# Shaping a nanobody against an ArsR-family regulator

The surface this nanobody covers is made of two neighbouring helices and the loops that follow them, with hydrophobic side chains lying among charged ones. It belongs to the target, a bacterial DNA-binding transcriptional regulator of the ArsR family.

Target sequence: MDDALRAVADPTRRAIMELVRDGERSAGELARNFPGISRPAVSQHLRVLADAGLVDVRRDGNRRLYALRPEGLDDAAGFIERMWSAQLRRLKEAVENE

Starting nanobody: QVQLVESGGGLVQAGGSLRLSCAASGYTDNLLAMGWFRQAPGKEREGVAAMFLASGITLYADSVKGRFTISRDKGKNTVYLQMDSLKPEDTATYYCAAAERSRDENLWTHWGQGTQVTVSS

A model of the two together, with the target as the first chain:
């Protein structure tokens, strides 16, 4: 949980997670498409995300493809759900019944 | 189909400020991000700033960080680029662009016409 929370505190790493949520991308694709994601920095960000269990890596020939691993946030999501589930349920019911 | 309409370019002295705007219209439901790119004569187009529309996450090129700010109107697909402390090296044609959710390697499929920014010494 601490590794995942530290990993997502960086806004660049959150942007990378959005970019790999719906499909696999290489480090080159990430660096090429968005400002503030340089080639040296993107490799470090991806290593941090992979070490935290937030992305999976698959080898495709001479390149690596990264995809979001949603299970990596399960501990944090489980904690939030346990702490706030009654409040979230009451809020959801109020919105839906209006 | 998405249309991008940009404005706000011009001539300014070094140290000055300009604000660019870009309004997106048409079929905007699939847009992931909007952003600004620039191209100086004889150079490759480079990304300047981008904003993810759902999350509000912003990204900046190192050369403009701390000087430029991307923002948007809530509930609208209009983004702005506030450019402060302008330098002659910021002189370029600035393009608004929009990225769609896509599996393609190049996400930036919609582009404005470009607006010239010239910063004199």
């Amino acid at each position: 949980m601490d590794d995942a929370l530290r990993a997502v505190a960086d806004p660049t790493r959150r942007a990378i997670m959005e970019l790999v949520r719906d499909g696999e991308r290489s480090a080159g694709e990430l660096a090429r498409n968005f400002p503030g994601i340089s080639r040296p920095a993107v490799s470090q960000h991806l290593r941090v995300l992979a070490d935290a269990g937030l992305v999976d890596v698959r080898r495709d020939g001479n390149r690596r493809l990264y995809a979001l691993r949603p299970e990596g946030l399960d501990d944090a999501a489980g904690f939030i759900e346990r702490m706030w589930s009654a409040q979230l349920r009451r809020l959801k019911e109020a919105v839906e019944n209006e | 189909q998405v249309q991008l309409v940009e404005s706000g370019g011009g001539l300014v002295q070094a140290g000055g400020s300009l604000r660019l705007s870009c309004a997106a219209s048409g079929y905007t439901d699939n847009l992931l991000a909007m952003g600004w790119f620039r191209q100086a004569p004889g150079k490759e187009r480079e990304g300047v700033a981008a904003m993810f529309l759902a999350s509000g996450i912003t990204l900046y090129a190192d050369s403009v960080k701390g000087r430029f700010t991307i923002s948007r109107d809530k509930g609208k697909n209009t983004v702005y680029l506030q450019m402060d402390s302008l330098k002659p090296e910021d002189t370029a044609t600035y393009y608004c662009a929009a990225a769609e959710r896509s599996r393609d390697e190049n996400l930036w499929t919609h582009w404005g016409q470009g607006t010239q920014v010239t910063v004199s010494s």

Numbering runs sequentially along each chain and follows no antibody scheme. All structures and binding changes are computed, not measured, and reflect how a prediction model judges each variant's interface. Each round alters the parent sequence, meaning the best design so far.

## D104Y

What happens when tyrosine replaces the binder's D104 in CDR3? The variant ranks lower and is dropped. D104 makes a backbone hydrogen bond to target R25, whereas the variant has no dependable predicted pose. Tyrosine keeps the same backbone atoms, so that bond alone does not explain the result.

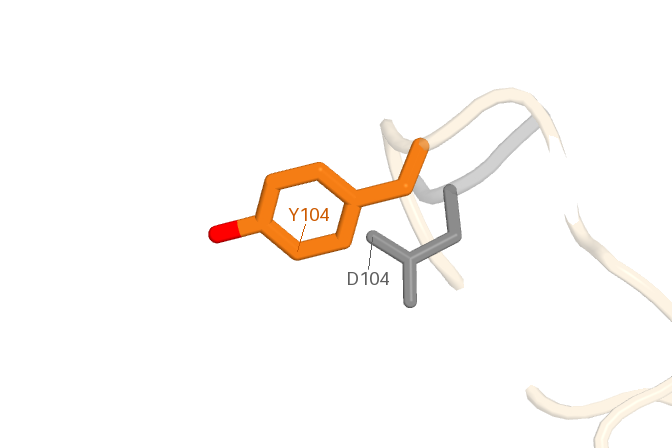
D104Y with no target residue close enough to draw; close-ups show the old side chain in gray, the new in orange and target residues in blue. These views use one predicted model apiece and draw its polar contacts as dashes; the description keeps to bonds found in a majority of the models.

## F52N

How does asparagine fare in place of the CDR2 residue F52? It ranks far lower. The binder's phenylalanine rests against target A15, E18, L19 and F34, a largely hydrophobic patch. With N52 the model cannot place the nanobody reliably, plausibly because a small polar amide covers that patch poorly.

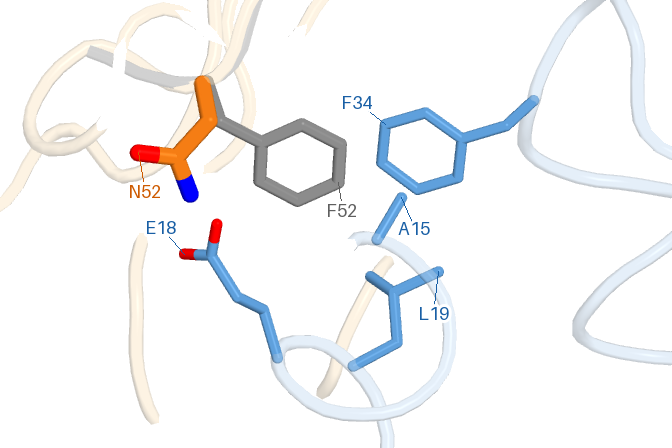
F52N beside target A15, E18, L19 and F34.

## I57W and L59M

What follows from exchanging two other hydrophobic CDR2 residues? The pair ranks far lower. Binder I57 lies against target R14 and A15, and L59 against T12, F34 and I37; the variant's placement is uncertain. Tryptophan's bulk or methionine's flexibility could be responsible, but the two cannot be separated.

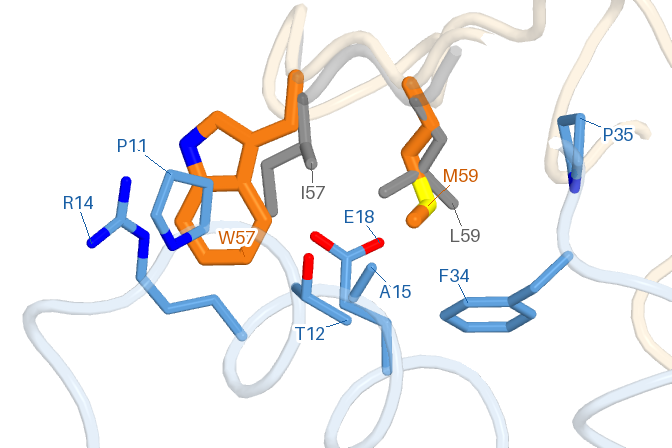
I57W and L59M near target T12, R14, A15 and F34.

## E105M

What does removing a charge from CDR3 do? The ranking is about level, and the parent sequence stays. Binder E105 forms salt bridges with target R32 and R63 and a backbone hydrogen bond to N33, but also presses against the like-charged E29. M105 retains only the E29 contact. Lost attraction and relieved repulsion may roughly cancel.

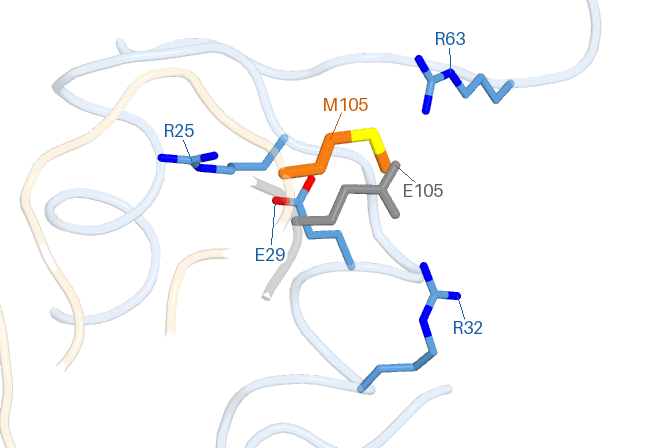
E105M among target R25, E29, R32 and R63.

## F52L and E105S

Where do we land with smaller side chains at binder positions 52 and 105? Far lower in the ranking, with no convincing pose. Leucine offers less surface than phenylalanine to the patch around target A15 and F34, and serine cannot form glutamate's salt bridges with R32 and R63. This round cannot tell us which matters.

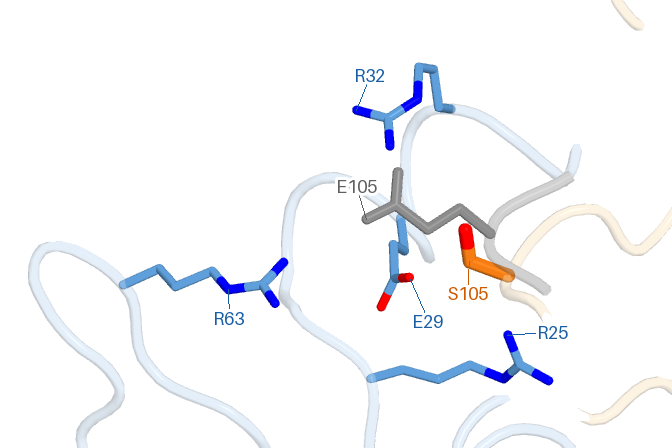
E105S near target R25, E29, R32 and R63.

## L32N and S102Q

What about an amide in CDR1 and another in CDR3? This variant ranks far lower. In the parent sequence, L32 only grazes target E18 and L19, while S102 makes a backbone hydrogen bond to R25. The new complex is too uncertain to read, and those old contacts offer no clear explanation.

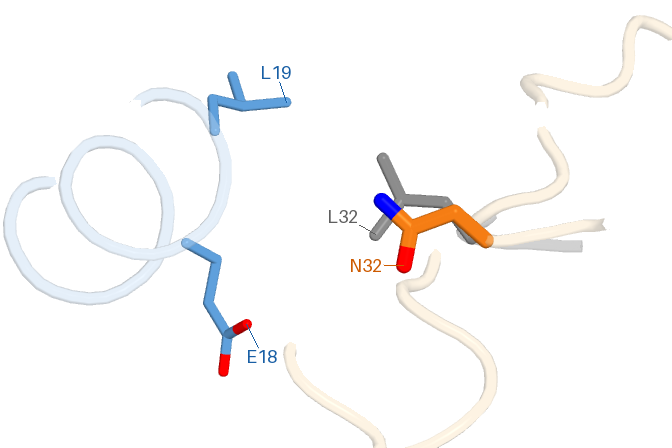
L32N next to target E18 and L19.

## L32E and L107D

How do acidic residues compare with these two binder leucines? They rank far lower and leave the docking unresolved. L32 is at the rim, but L107 in CDR3 leans on target R25 and F34 and makes a backbone hydrogen bond to N33. A charge against F34's ring may be costly, as may an acid near target E18.

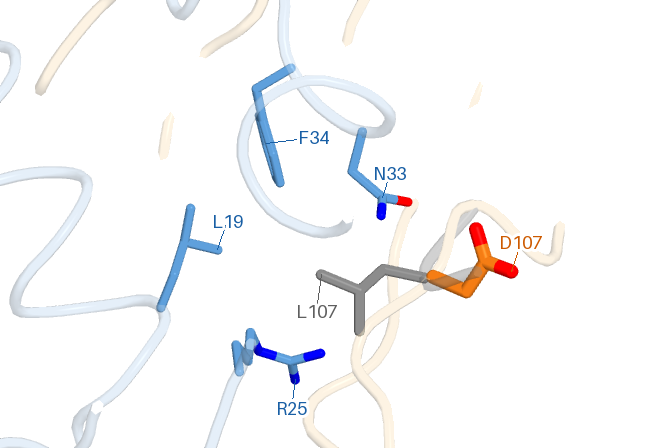
L107D with target L19, R25, N33 and F34.

## F52W and L107Q

What if binder position 52 grows while 107 turns polar? The design ranks far lower. Both original side chains touch target F34, and no reliable arrangement emerges for their replacements. Tryptophan might crowd the site, or glutamine might cover the ring less well than leucine.

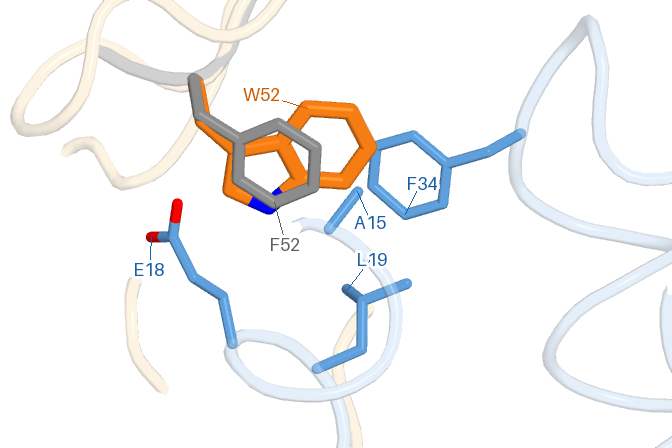
F52W by target A15, E18, L19 and F34.

## F52R and N106Q

How does arginine at binder position 52 fare alongside a longer amide at 106? The combination ranks far lower, without a settled pose. N106 in CDR3 merely brushes target N33. Arginine could in principle pair with target E18, but it also brings charge to the hydrophobic patch that F52 covers, a possible though unisolated cause.

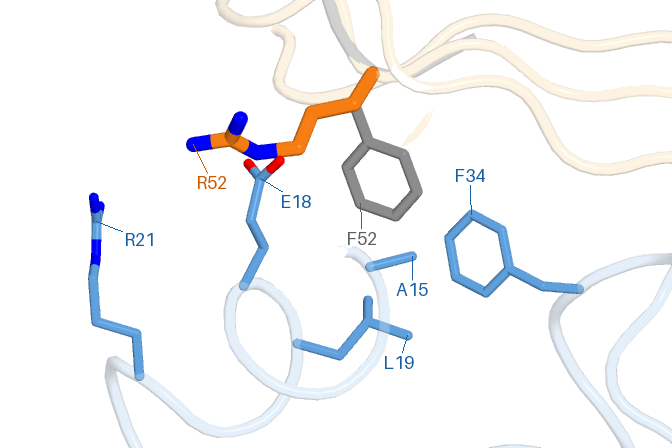
F52R near target A15, E18, L19, R21 and F34.

## F52Y and S55Y

What do two tyrosines do in CDR2? They rank far lower, and the predicted binding mode becomes unreliable. Binder S55 hydrogen-bonds to target E18, and tyrosine would carry that hydroxyl much farther out. Y52 meanwhile adds a polar group near target A15 and L19. Either could upset the fit.

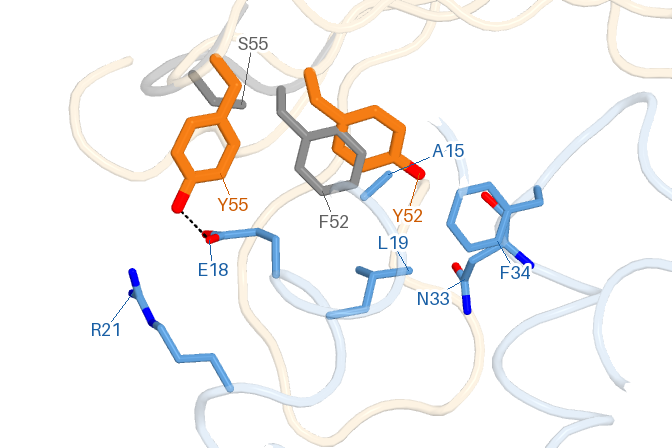
F52Y and S55Y around target A15, E18, L19 and F34.

## A99Q and N106L

What comes of glutamine at 99 and leucine at 106, both in CDR3? The variant ranks higher and becomes the parent sequence. Binder A99 has no consistent contact, whereas Q99 reaches target F34. Where N106 only skims target N33, L106 nestles against L19, R25, E29 and N33 and makes a backbone hydrogen bond to E29.

There are losses too: binder R103 gives up its hydrogen bond to the backbone of target D22, and E105 its contact with E29 and its bond to N33. Burying leucine against L19 and the carbon stems of polar side chains may outweigh them, though neither substitution is tested alone.

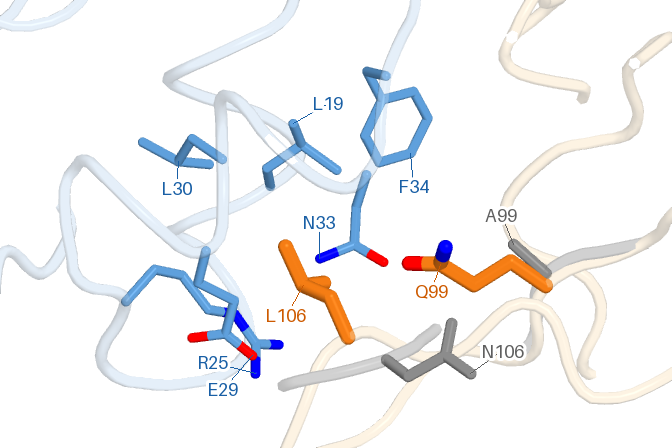
A99Q and N106L with target L19, R25, E29, N33 and F34.

## L59I and R101Q

How does this parent sequence respond to a leucine isomer in CDR2 and one less charge in CDR3? The result ranks far lower, with no trustworthy pose. Binder L59 now contacts target A15, F34 and I37, while R101 forms a salt bridge with D22 despite the nearby R21. Glutamine forfeits that charge pairing and isoleucine branches closer to the backbone; either may contribute.

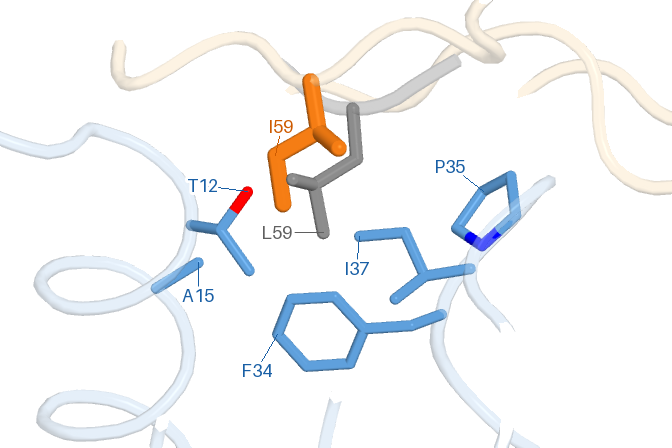
L59I beside target T12, A15, F34, P35 and I37.

## F52I and W108Y

What happens with isoleucine at binder position 52 and tyrosine at 108? The ranking falls far lower, and the pose is uncertain. W108 in CDR3 lies against target F34 and hydrogen-bonds to the backbone of N33, a geometry tyrosine may not reproduce. F52, another partner of F34, changes too, so the cause stays open.

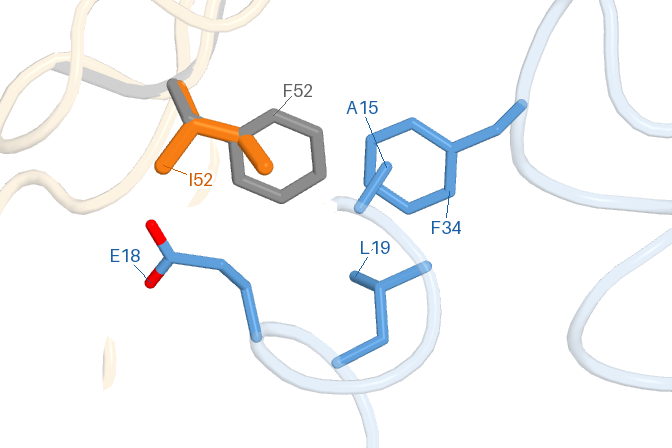
F52I facing target A15, E18, L19 and F34.

## F52L and W108Q

And with leucine and glutamine at those same binder positions? This pair also ranks far lower and yields no credible complex. Glutamine can donate a hydrogen bond, as W108 does to target N33, but lacks a broad ring to lay against F34. Leucine again replaces the other aromatic contact, at 52.

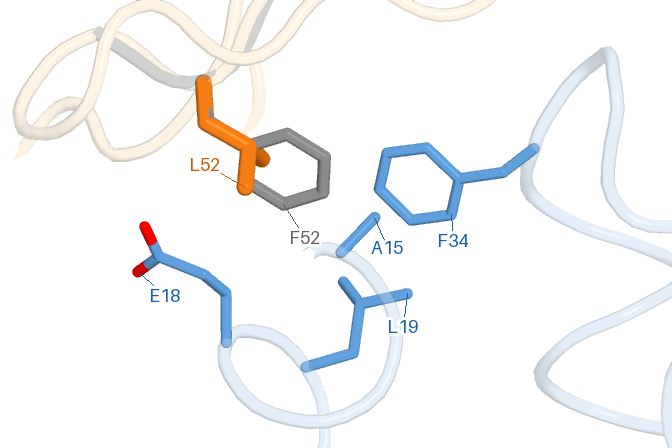
F52L near target A15, E18, L19 and F34.

## F52L

What does leucine at binder position 52 do by itself? It ranks higher and is carried forward. L52 keeps phenylalanine's contacts with target A15, E18 and F34 but loses L19, while binder A33 in CDR1 now meets F34. A smaller, still hydrophobic side chain may let the surfaces settle closer.

The previous variant differs only by W108Q, so that substitution accounts for its fall. The earlier pairing with E105S has a different parent sequence and remains ambiguous.

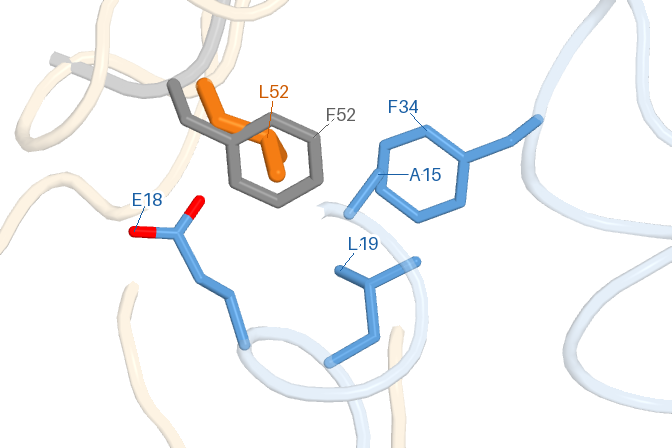
F52L against target A15, E18, L19 and F34.

## L32Q and L59F

How do glutamine in CDR1 and phenylalanine in CDR2 fare together? They rank higher, giving a new parent sequence. Binder position 32 stays peripheral: leucine grazes target L19, and glutamine lightly meets E18, L19 and D22. F59 retains leucine's contacts with target A15 and F34 and trades I37 for P35.

Binder Q99 and W108 gain hydrogen bonds to target N33, while A50 loses P35 and Y60 loses its backbone bond with G36. An aromatic ring plausibly suits the phenylalanine and proline here, but the credit belongs to the pair.

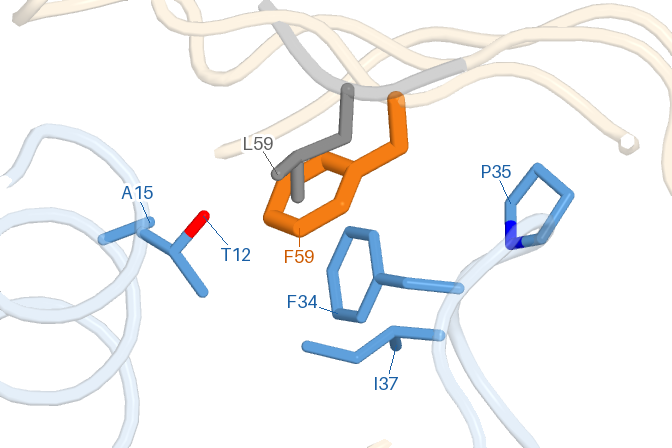
L59F with target T12, A15, F34, P35 and I37.

## A33P

What does proline do at binder position 33 in CDR1? It ranks far lower and is set aside. P33 touches target F34 just as alanine does, and binder A50 regains P35, but W108 loses its contact with F34. Proline's rigid ring may disturb how the surrounding side chains close around that residue.

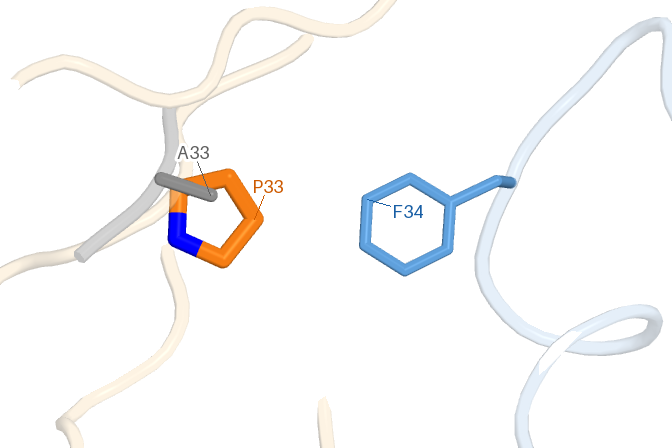
A33P next to target F34.

## L52H and L106Q

What if both of these binder leucines become polar? The variant ranks far lower, with no well-defined placement. L52 covers target A15, E18 and F34, while L106 fits against R25, E29 and N33. The fall is consistent with a preference for nonpolar contact, though it cannot be assigned to one site.

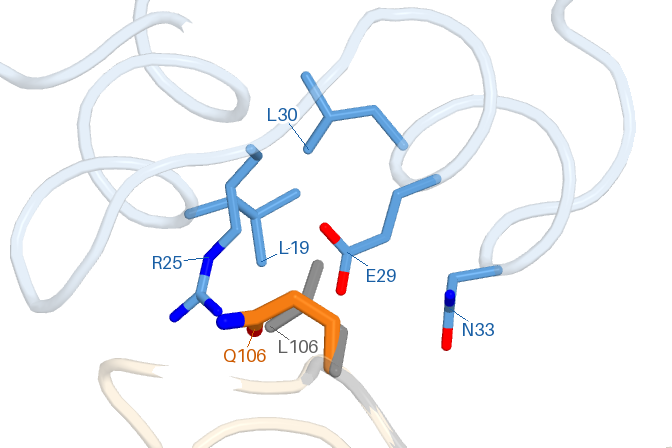
L106Q among target L19, R25, E29, L30 and N33.

## What this target wants from a binder

The best design carries L32Q, F52L, L59F, A99Q and N106L. It ranks far higher than the start, and its interface is predicted with confidence.

Final nanobody: QVQLVESGGGLVQAGGSLRLSCAASGYTDNLQAMGWFRQAPGKEREGVAAMLLASGITFYADSVKGRFTISRDKGKNTVYLQMDSLKPEDTATYYCAAQERSRDELLWTHWGQGTQVTVSS

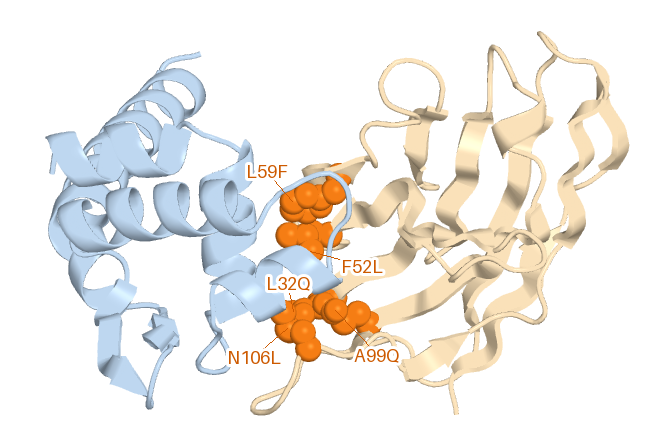
The whole final complex, with the target pale blue, the binder pale orange and side chains that differ from the start as orange spheres.

The predictions favor a hydrophobic enclosure around target F34, built from binder A33, A50, L52, F59 and W108. Leucine is preferred to phenylalanine at 52, and tryptophan to glutamine at 108. Binder I57 extends the cover over target P11, R14 and A15, while L106 supplies a nonpolar side chain against R25, E29 and N33. The support for F59, Q99 and L106 comes from paired substitutions.

Around this core, the favored design makes polar contacts from binder to target: S55 to E18, R101 to D22, Q99 and W108 to N33, and backbone bonds from S102 and D104 to R25. The charge at binder position 105 appears dispensable, at least with methionine in the starting design.

The predictions argue against asparagine at binder position 52, proline at 33, tyrosine at 104 and glutamine at 108. Less directly, from paired substitutions, they discourage polar or charged replacements for the leucines at 106 and 107, and charged or bulkier side chains at 52.